Designing a minibinder against a SnoaL-like protein

The target was a SnoaL-like protein from Geodermatophilaceae, possibly a single domain of it: MTDARTLAERLFEVIDSHRWADVTTVLHLDAEMSSPFGDRLSIAAWLDVNRSFAAACPDGSHTITDVVDAGVRFAIEGIWTGTHTDPMAGPAGVVPPTGRSVVLPFCGIATRRDERILRDRLPRPADDARPARNAARAGSRPVTSTPPPTRSSR

The starting design was a 77-residue, three-helix minibinder: MAKKTFEELKKEAQELIKEIAKLDLAIAFFAFGELMFFTGKFFKQPDPKPTPEDVKKLEELVEKFKKELEELKKEAA

The two are predicted to dock like this:
Amino acid sequence: MTDARTLAERLFEVIDSHRWADVTTVLHLDAEMSSPFGDRLSIAAWLDVNRSFAAACPDGSHTITDVVDAGVRFAIEGIWTGTHTDPMAGPAGVVPPTGRSVVLPFCGIATRRDERILRDRLPRPADDARPARNAARAGSRPVTSTPPPTRSSR
Amino acid sequence: MAKKTFEELKKEAQELIKEIAKLDLAIAFFAFGELMFFTGKFFKQPDPKPTPEDVKKLEELVEKFKKELEELKKEAA
Repeated sequence: MTDARTLAERLFEVIDSHRWADVTTVLHLDAEMSSPFGDRLSIAAWLDVNRSFAAACPDGSHTITDVVDAGVRFAIEGIWTGTHTDPMAGPAGVVPPTGRSVVLPFCGIATRRDERILRDRLPRPADDARPARNAARAGSRPVTSTPPPTRSSR
Repeated sequence: MAKKTFEELKKEAQELIKEIAKLDLAIAFFAFGELMFFTGKFFKQPDPKPTPEDVKKLEELVEKFKKELEELKKEAA
């Protein structure tokens, strides 16, 4: 049985290498995925979200910082990093590239079946995904800021 | 109508996101996602037409983005 870290690494490798056609080697065909912006996404909708952010930040990368493996269910914490070198485009419009870098912490709880991810959930209090502005002021106008997670869904 | 339309508010939100992105990309990405999911339901469903409640919620989102941008400008000054 594949452990939780290995499943998460496989998913993030597919996302980070932009190998979108390989997603069903990691996601169960019946998967319902989530993103920081919405839950119960079909694989197709989830791919649209991830393609938009991957296209905006071609160097996007997920780093796992912790895993809590509870068997069928597991939790992943990590950090997503990226540089906004390309336009981010979608139903919300187009954001021209800014050249800025971003570091975003993330966490999620997943359910596995048949060595694949069947479902994930991101815990979402109303403002939990946004950095605290007072905490972000250290160093004033940083070119890059270190910490926290990706906005990509898992 | 004296009030802004749904489409005028959406465009205003988009312009605010572009301005936020110049100052804080992480906040801009969250704002983009919020607007994408809020408005995307109207693109993927041929109906419903926005209700007055939908217009009011979008007004609130625009005001949220205005406040975020103003705070970022203070920090950048």

The site included a greasy patch around the target's V49, F53, W80 and M88, flanked by its P36 and F37 and a glycine-rich stretch from A89 to P96. The binder laid its second helix across the patch, while its first helix reached the target's A92 and R100. Every structure and binding outcome here was computed, with no experiment behind it. Each trial edited the incumbent, the best design up to that point.

Trial 1. Q14N shortened a first-helix glutamine that touched the target's A92 and G93 and hydrogen-bonded to the A92 backbone. The Q14N form was predicted to perform far better than the starting design and became the incumbent. Asparagine kept that packing but bonded to the target's V94 backbone, while the binder's I17 and K18 gained contact with target V95. The shorter amide probably let the helix settle closer.

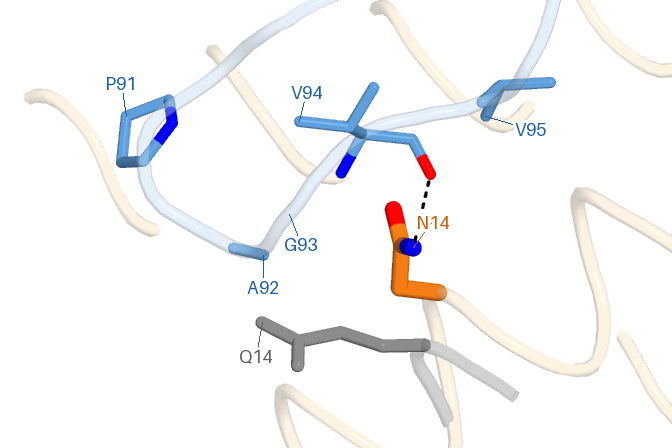
Q14N beside target A92, G93 and V94, with the old side chain gray, the new one orange and target residues blue. The close-ups each come from a single predicted structure, whose polar contacts are dashed; only those that persist from model to model count as bonds in the text.

Trial 2. K22E+F30A+E75L changed a lysine whose backbone bonded to target R100, a ring resting on target P36 and F37, and a glutamate with no steady contact. I read the set as a non-event for predicted binding, and the incumbent stayed. The pose shifted and alanine only grazed target F37, but the R100 bond survived, as a backbone bond can when the side chain changes.

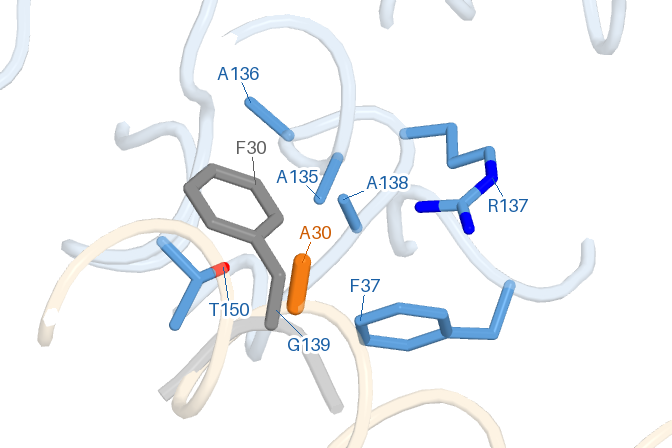
F30A near target F37, A135 and R137.

Trial 3. F29Y+F30H+E34D altered the second helix, where F29 nestled against target F53, C57, W80, H84, M88 and V102, F30 touched target P36 and F37, and E34 brushed target F37. The model suggested that these edits severely hindered recognition. It found no reliable pose, and this trial alone could not assign blame.

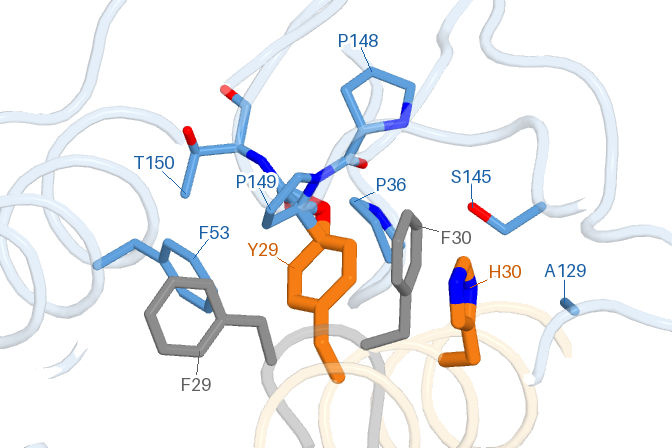
F29Y+F30H with target P36, F53 and A129.

Trial 4. F32T replaced a ring packed against target F53, M88, A89, G90 and V95. This form was predicted to perform far worse than the incumbent, with no convincing placement on the target. Threonine was probably too small and polar for that space, and it also suits helices poorly.

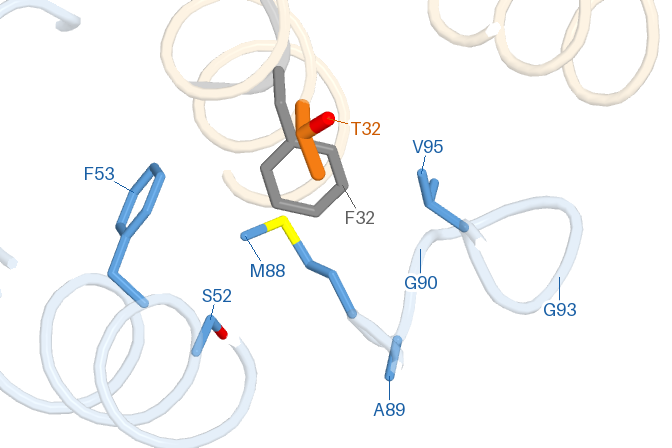
F32T among target F53, M88, A89 and V95.

Trial 5. L35F enlarged a leucine that leaned on target A92. By my reading, this was a large loss for predicted binding. The ring still touched A92, but the binder's K10, F29 and M36 lost target A92, V102 and P91, respectively. The extra bulk may have nudged its neighbors away.

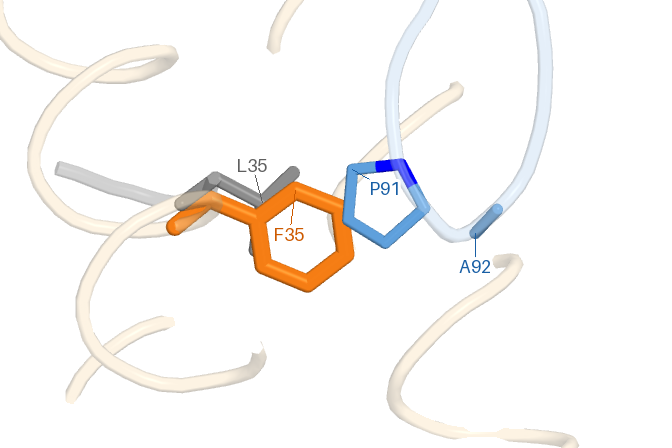
L35F beside target P91 and A92.

Trial 6. F30H, by itself, changed the ring lying on target P36 and F37. The model suggested little effect on recognition, so the incumbent stood. Histidine held on to target F37 alone, implying that this position tolerated some polarity and a smaller footprint.

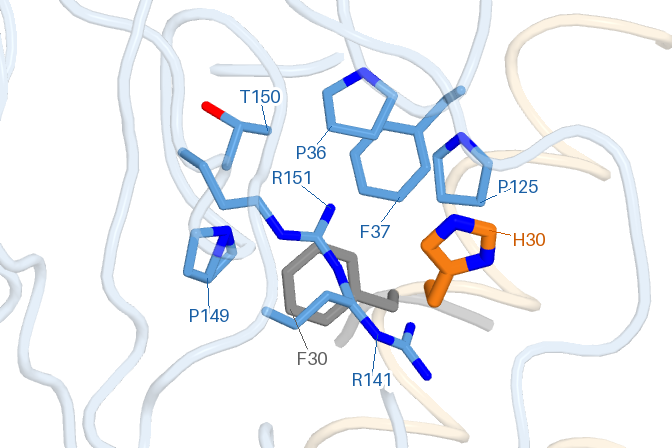
F30H near target P36, F37 and P125.

Trial 7. F29Y added a hydroxyl to the ring set among target F53, W80, M88 and their neighbors. The variant was predicted to fare far worse than the incumbent and could not be docked with confidence. This edit was therefore enough to account for trial 3. The pocket likely offered the hydroxyl neither room nor a partner.

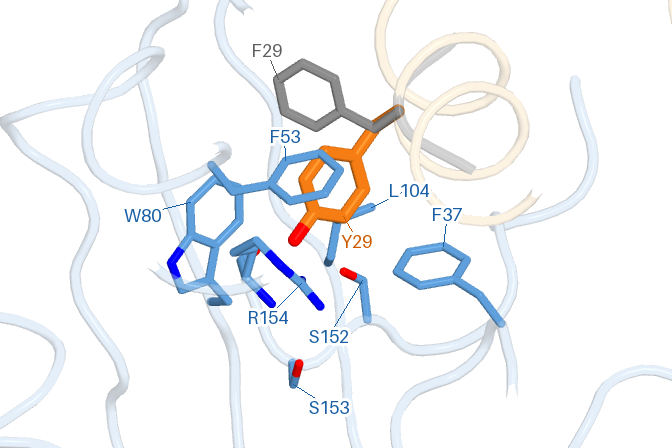
F29Y laid onto the earlier design's pose, with target F53, W80 and L104.

Trial 8. F29M put a flexible chain in place of that same ring in the F53 and W80 pocket. I count it a gain for predicted binding, and it became the incumbent. Methionine retained target F53, W80 and M88 while giving up C57, H84 and V102, and the binder's M36 reached target D48. A pliable, nonpolar side chain may simply have fitted a tight pocket more comfortably.

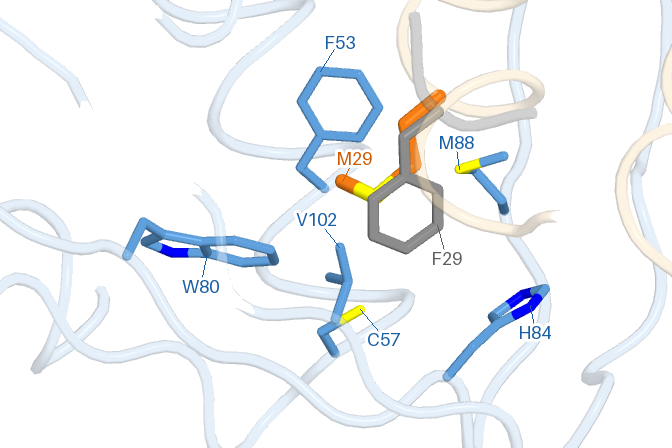
F29M among target F53, W80, H84 and M88.

Trial 9. F30I replaced the ring that now touched target P36, F37, P149 and R151. The model indicated essentially unchanged recognition, and the edit was not kept. Isoleucine hardly reached target F37, further evidence that the ring's contacts contributed little.

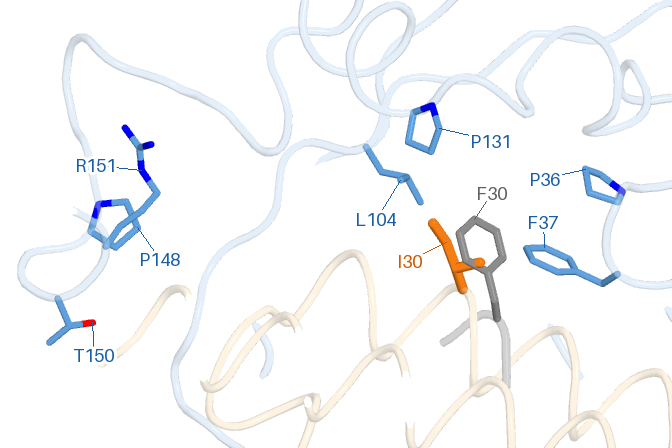
F30I near target P36, F37 and L104.

Trial 10. L23I+M36F+F37I changed a leucine grazing target R100, a methionine on target D48, V49, S52 and P91, and a phenylalanine on target F37, G38 and L41. This form was predicted to outperform the incumbent, and all three edits were carried forward. The binder's I23 made a backbone bond to target R100, its F36 added target G90 to the methionine's partners, and its I37 settled on target L41 and V49. Snugger packing around V49 was a plausible cause, though no edit was tested alone.

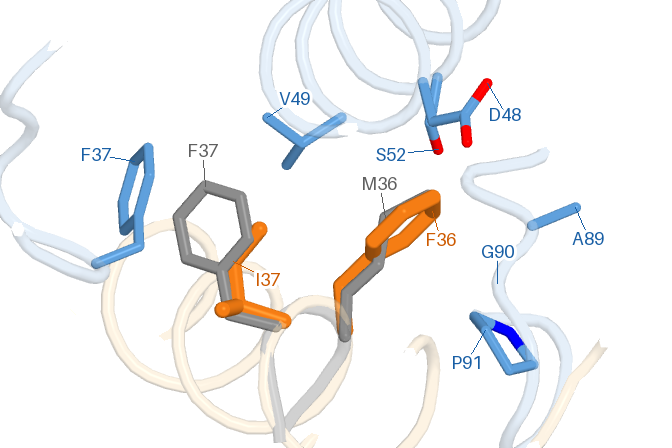
M36F+F37I with target D48, V49, S52 and P91.

Trial 11. G40L gave a side chain to a second-helix glycine that scarcely met target P91. To my eye, predicted binding was unmoved, and the incumbent remained. Leucine packed against target A45 and P91, and the binder's K44 formed a salt bridge with target D48. The contacts did not explain why this brought no gain.

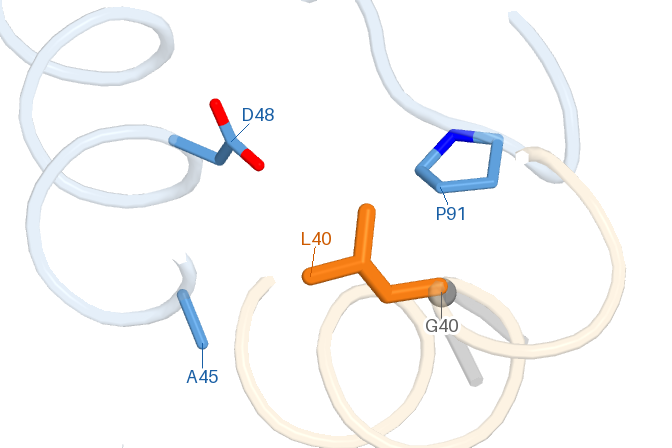
G40L beside target A45, D48 and P91.

Trial 12. K22Q+F30D+G40L changed the lysine backbone-bonded to target R100, the ring now on target P36, F37, L104 and P125, and the glycine near target P91. The model suggested badly impaired recognition and produced no trustworthy pose. G40L had been harmless alone, and position 22 had accepted glutamate in trial 2. That made a charged aspartate against nonpolar residues the likeliest culprit, although it was never isolated.

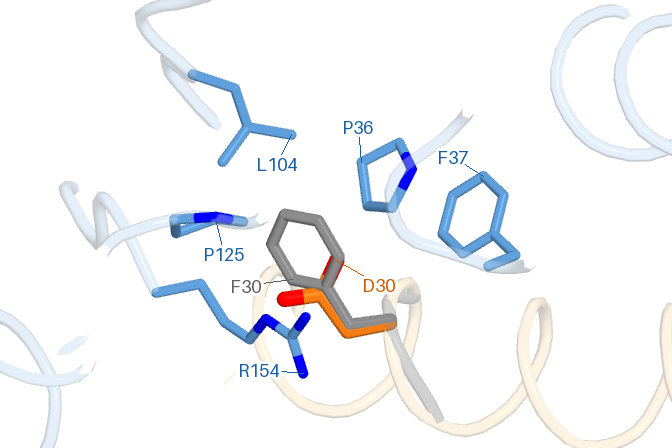
F30D laid onto the earlier design's pose, near target P36, F37, L104 and P125.

Trial 13. F32Y+F36V+E75L changed the ring on target F53, M88 and the A89 stretch, the ring spanning target V49, S52 and P91, and a glutamate skimming target R133. The combination was predicted to perform worse than the incumbent. Tyrosine hydrogen-bonded to the target's G90 and G93 backbones but left F53, valine lost target S52 and G90, and leucine made no lasting contact. The new bonds apparently did not repay the lost packing, but the cost could not be pinned on one edit.

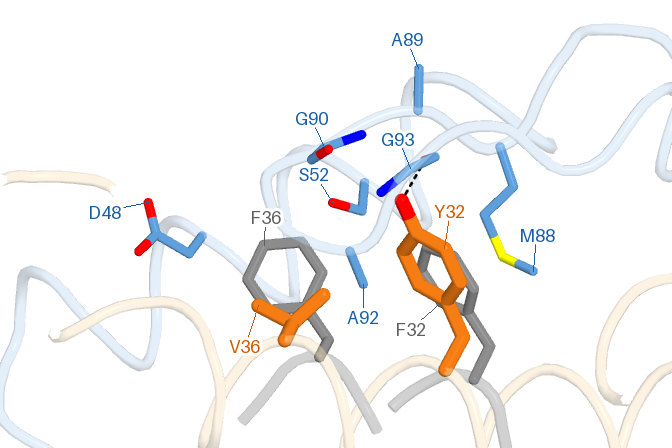
F32Y+F36V with target S52, M88, G90 and G93.

Trial 14. F30Y added a hydroxyl to the ring on target P36, F37, L104 and P125. I see it as neutral for predicted binding, and it was not adopted. Tyrosine kept target P36 and F37, and presumably had more room for its hydroxyl here than at position 29.

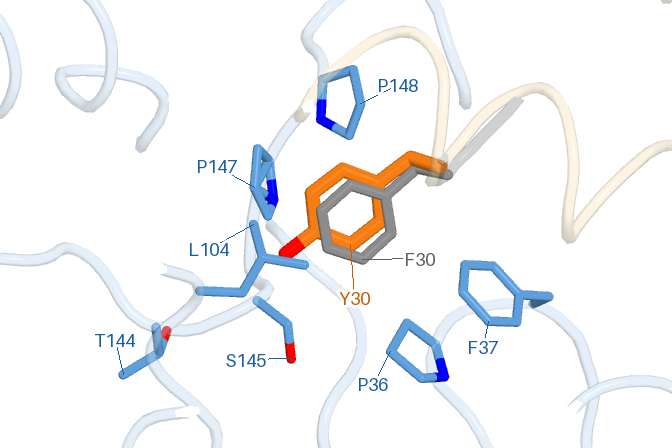
F30Y near target P36, F37 and L104.

Trial 15. L35Y again replaced the leucine resting on target A92. The model pointed to sharply poorer recognition. Tyrosine touched A92, as did the binder's T39, but the binder's K10 and N14 lost it, and its A21 lost a backbone bond to target R100. Together with L35F, this suggested that a ring here pried the first helix loose.

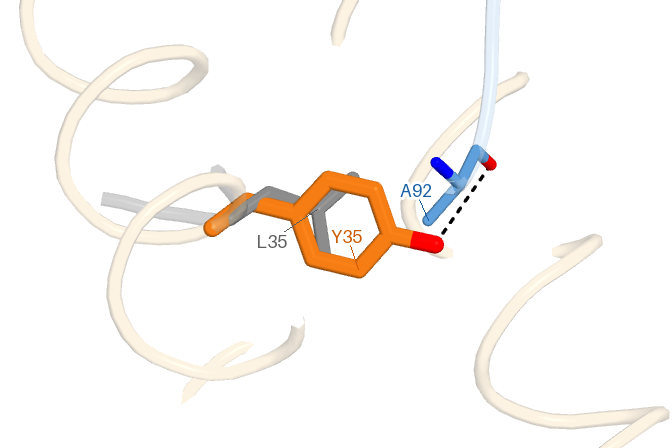
L35Y beside target A92.

Trial 16. D24N+F36H+E75R changed a loop aspartate with no stable contact, the ring across target D48, V49, S52, G90 and P91, and the glutamate near target R133. This form was predicted to match the incumbent and did not replace it. Histidine hydrogen-bonded to target D48 while losing S52 and G90, perhaps an even trade. Neither of the other new residues engaged the target steadily.

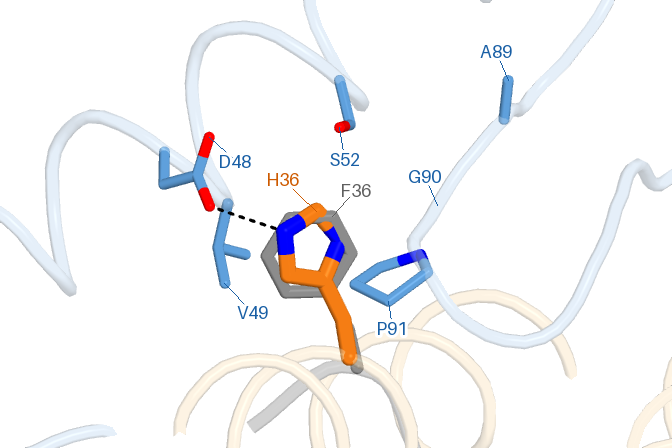
F36H with target D48, V49 and P91.

The best design came from trial 10 and carried Q14N+L23I+F29M+M36F+F37I. It had a confidently modelled interface and was predicted to bind far better than the start: MAKKTFEELKKEANELIKEIAKIDLAIAMFAFGELFIFTGKFFKQPDPKPTPEDVKKLEELVEKFKKELEELKKEAA

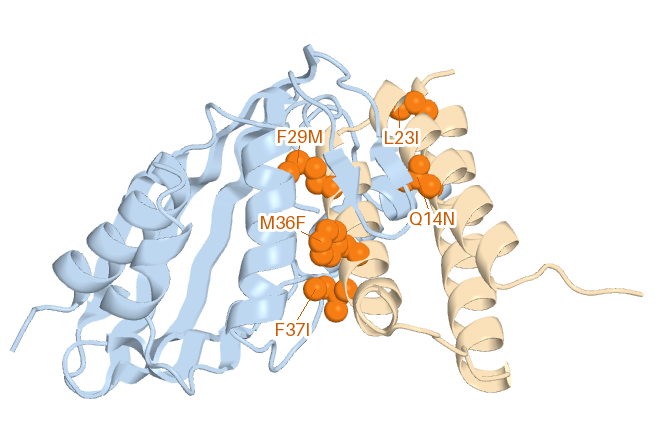
The final complex, with the target pale blue, the binder pale orange and the changed side chains as orange spheres.

For this target, the predictions favored a nonpolar second helix: flexible methionine at 29 against target F53, W80 and M88, phenylalanine at 32 against target M88 and A89, and leucine at 35 on target A92. A ring at 36 and isoleucine at 37, adopted together with I23, covered the area around target V49. On the first helix, they favored asparagine at 14 to bond with the target's V94 backbone, alongside backbone bonds from binder residues 21 to 23 to target R100. Position 30 accepted varied uncharged side chains, and extra bulk at 40 earned nothing. The predictions argued against tyrosine at 29, threonine at 32, aromatic rings at 35 and, less certainly, aspartate at 30.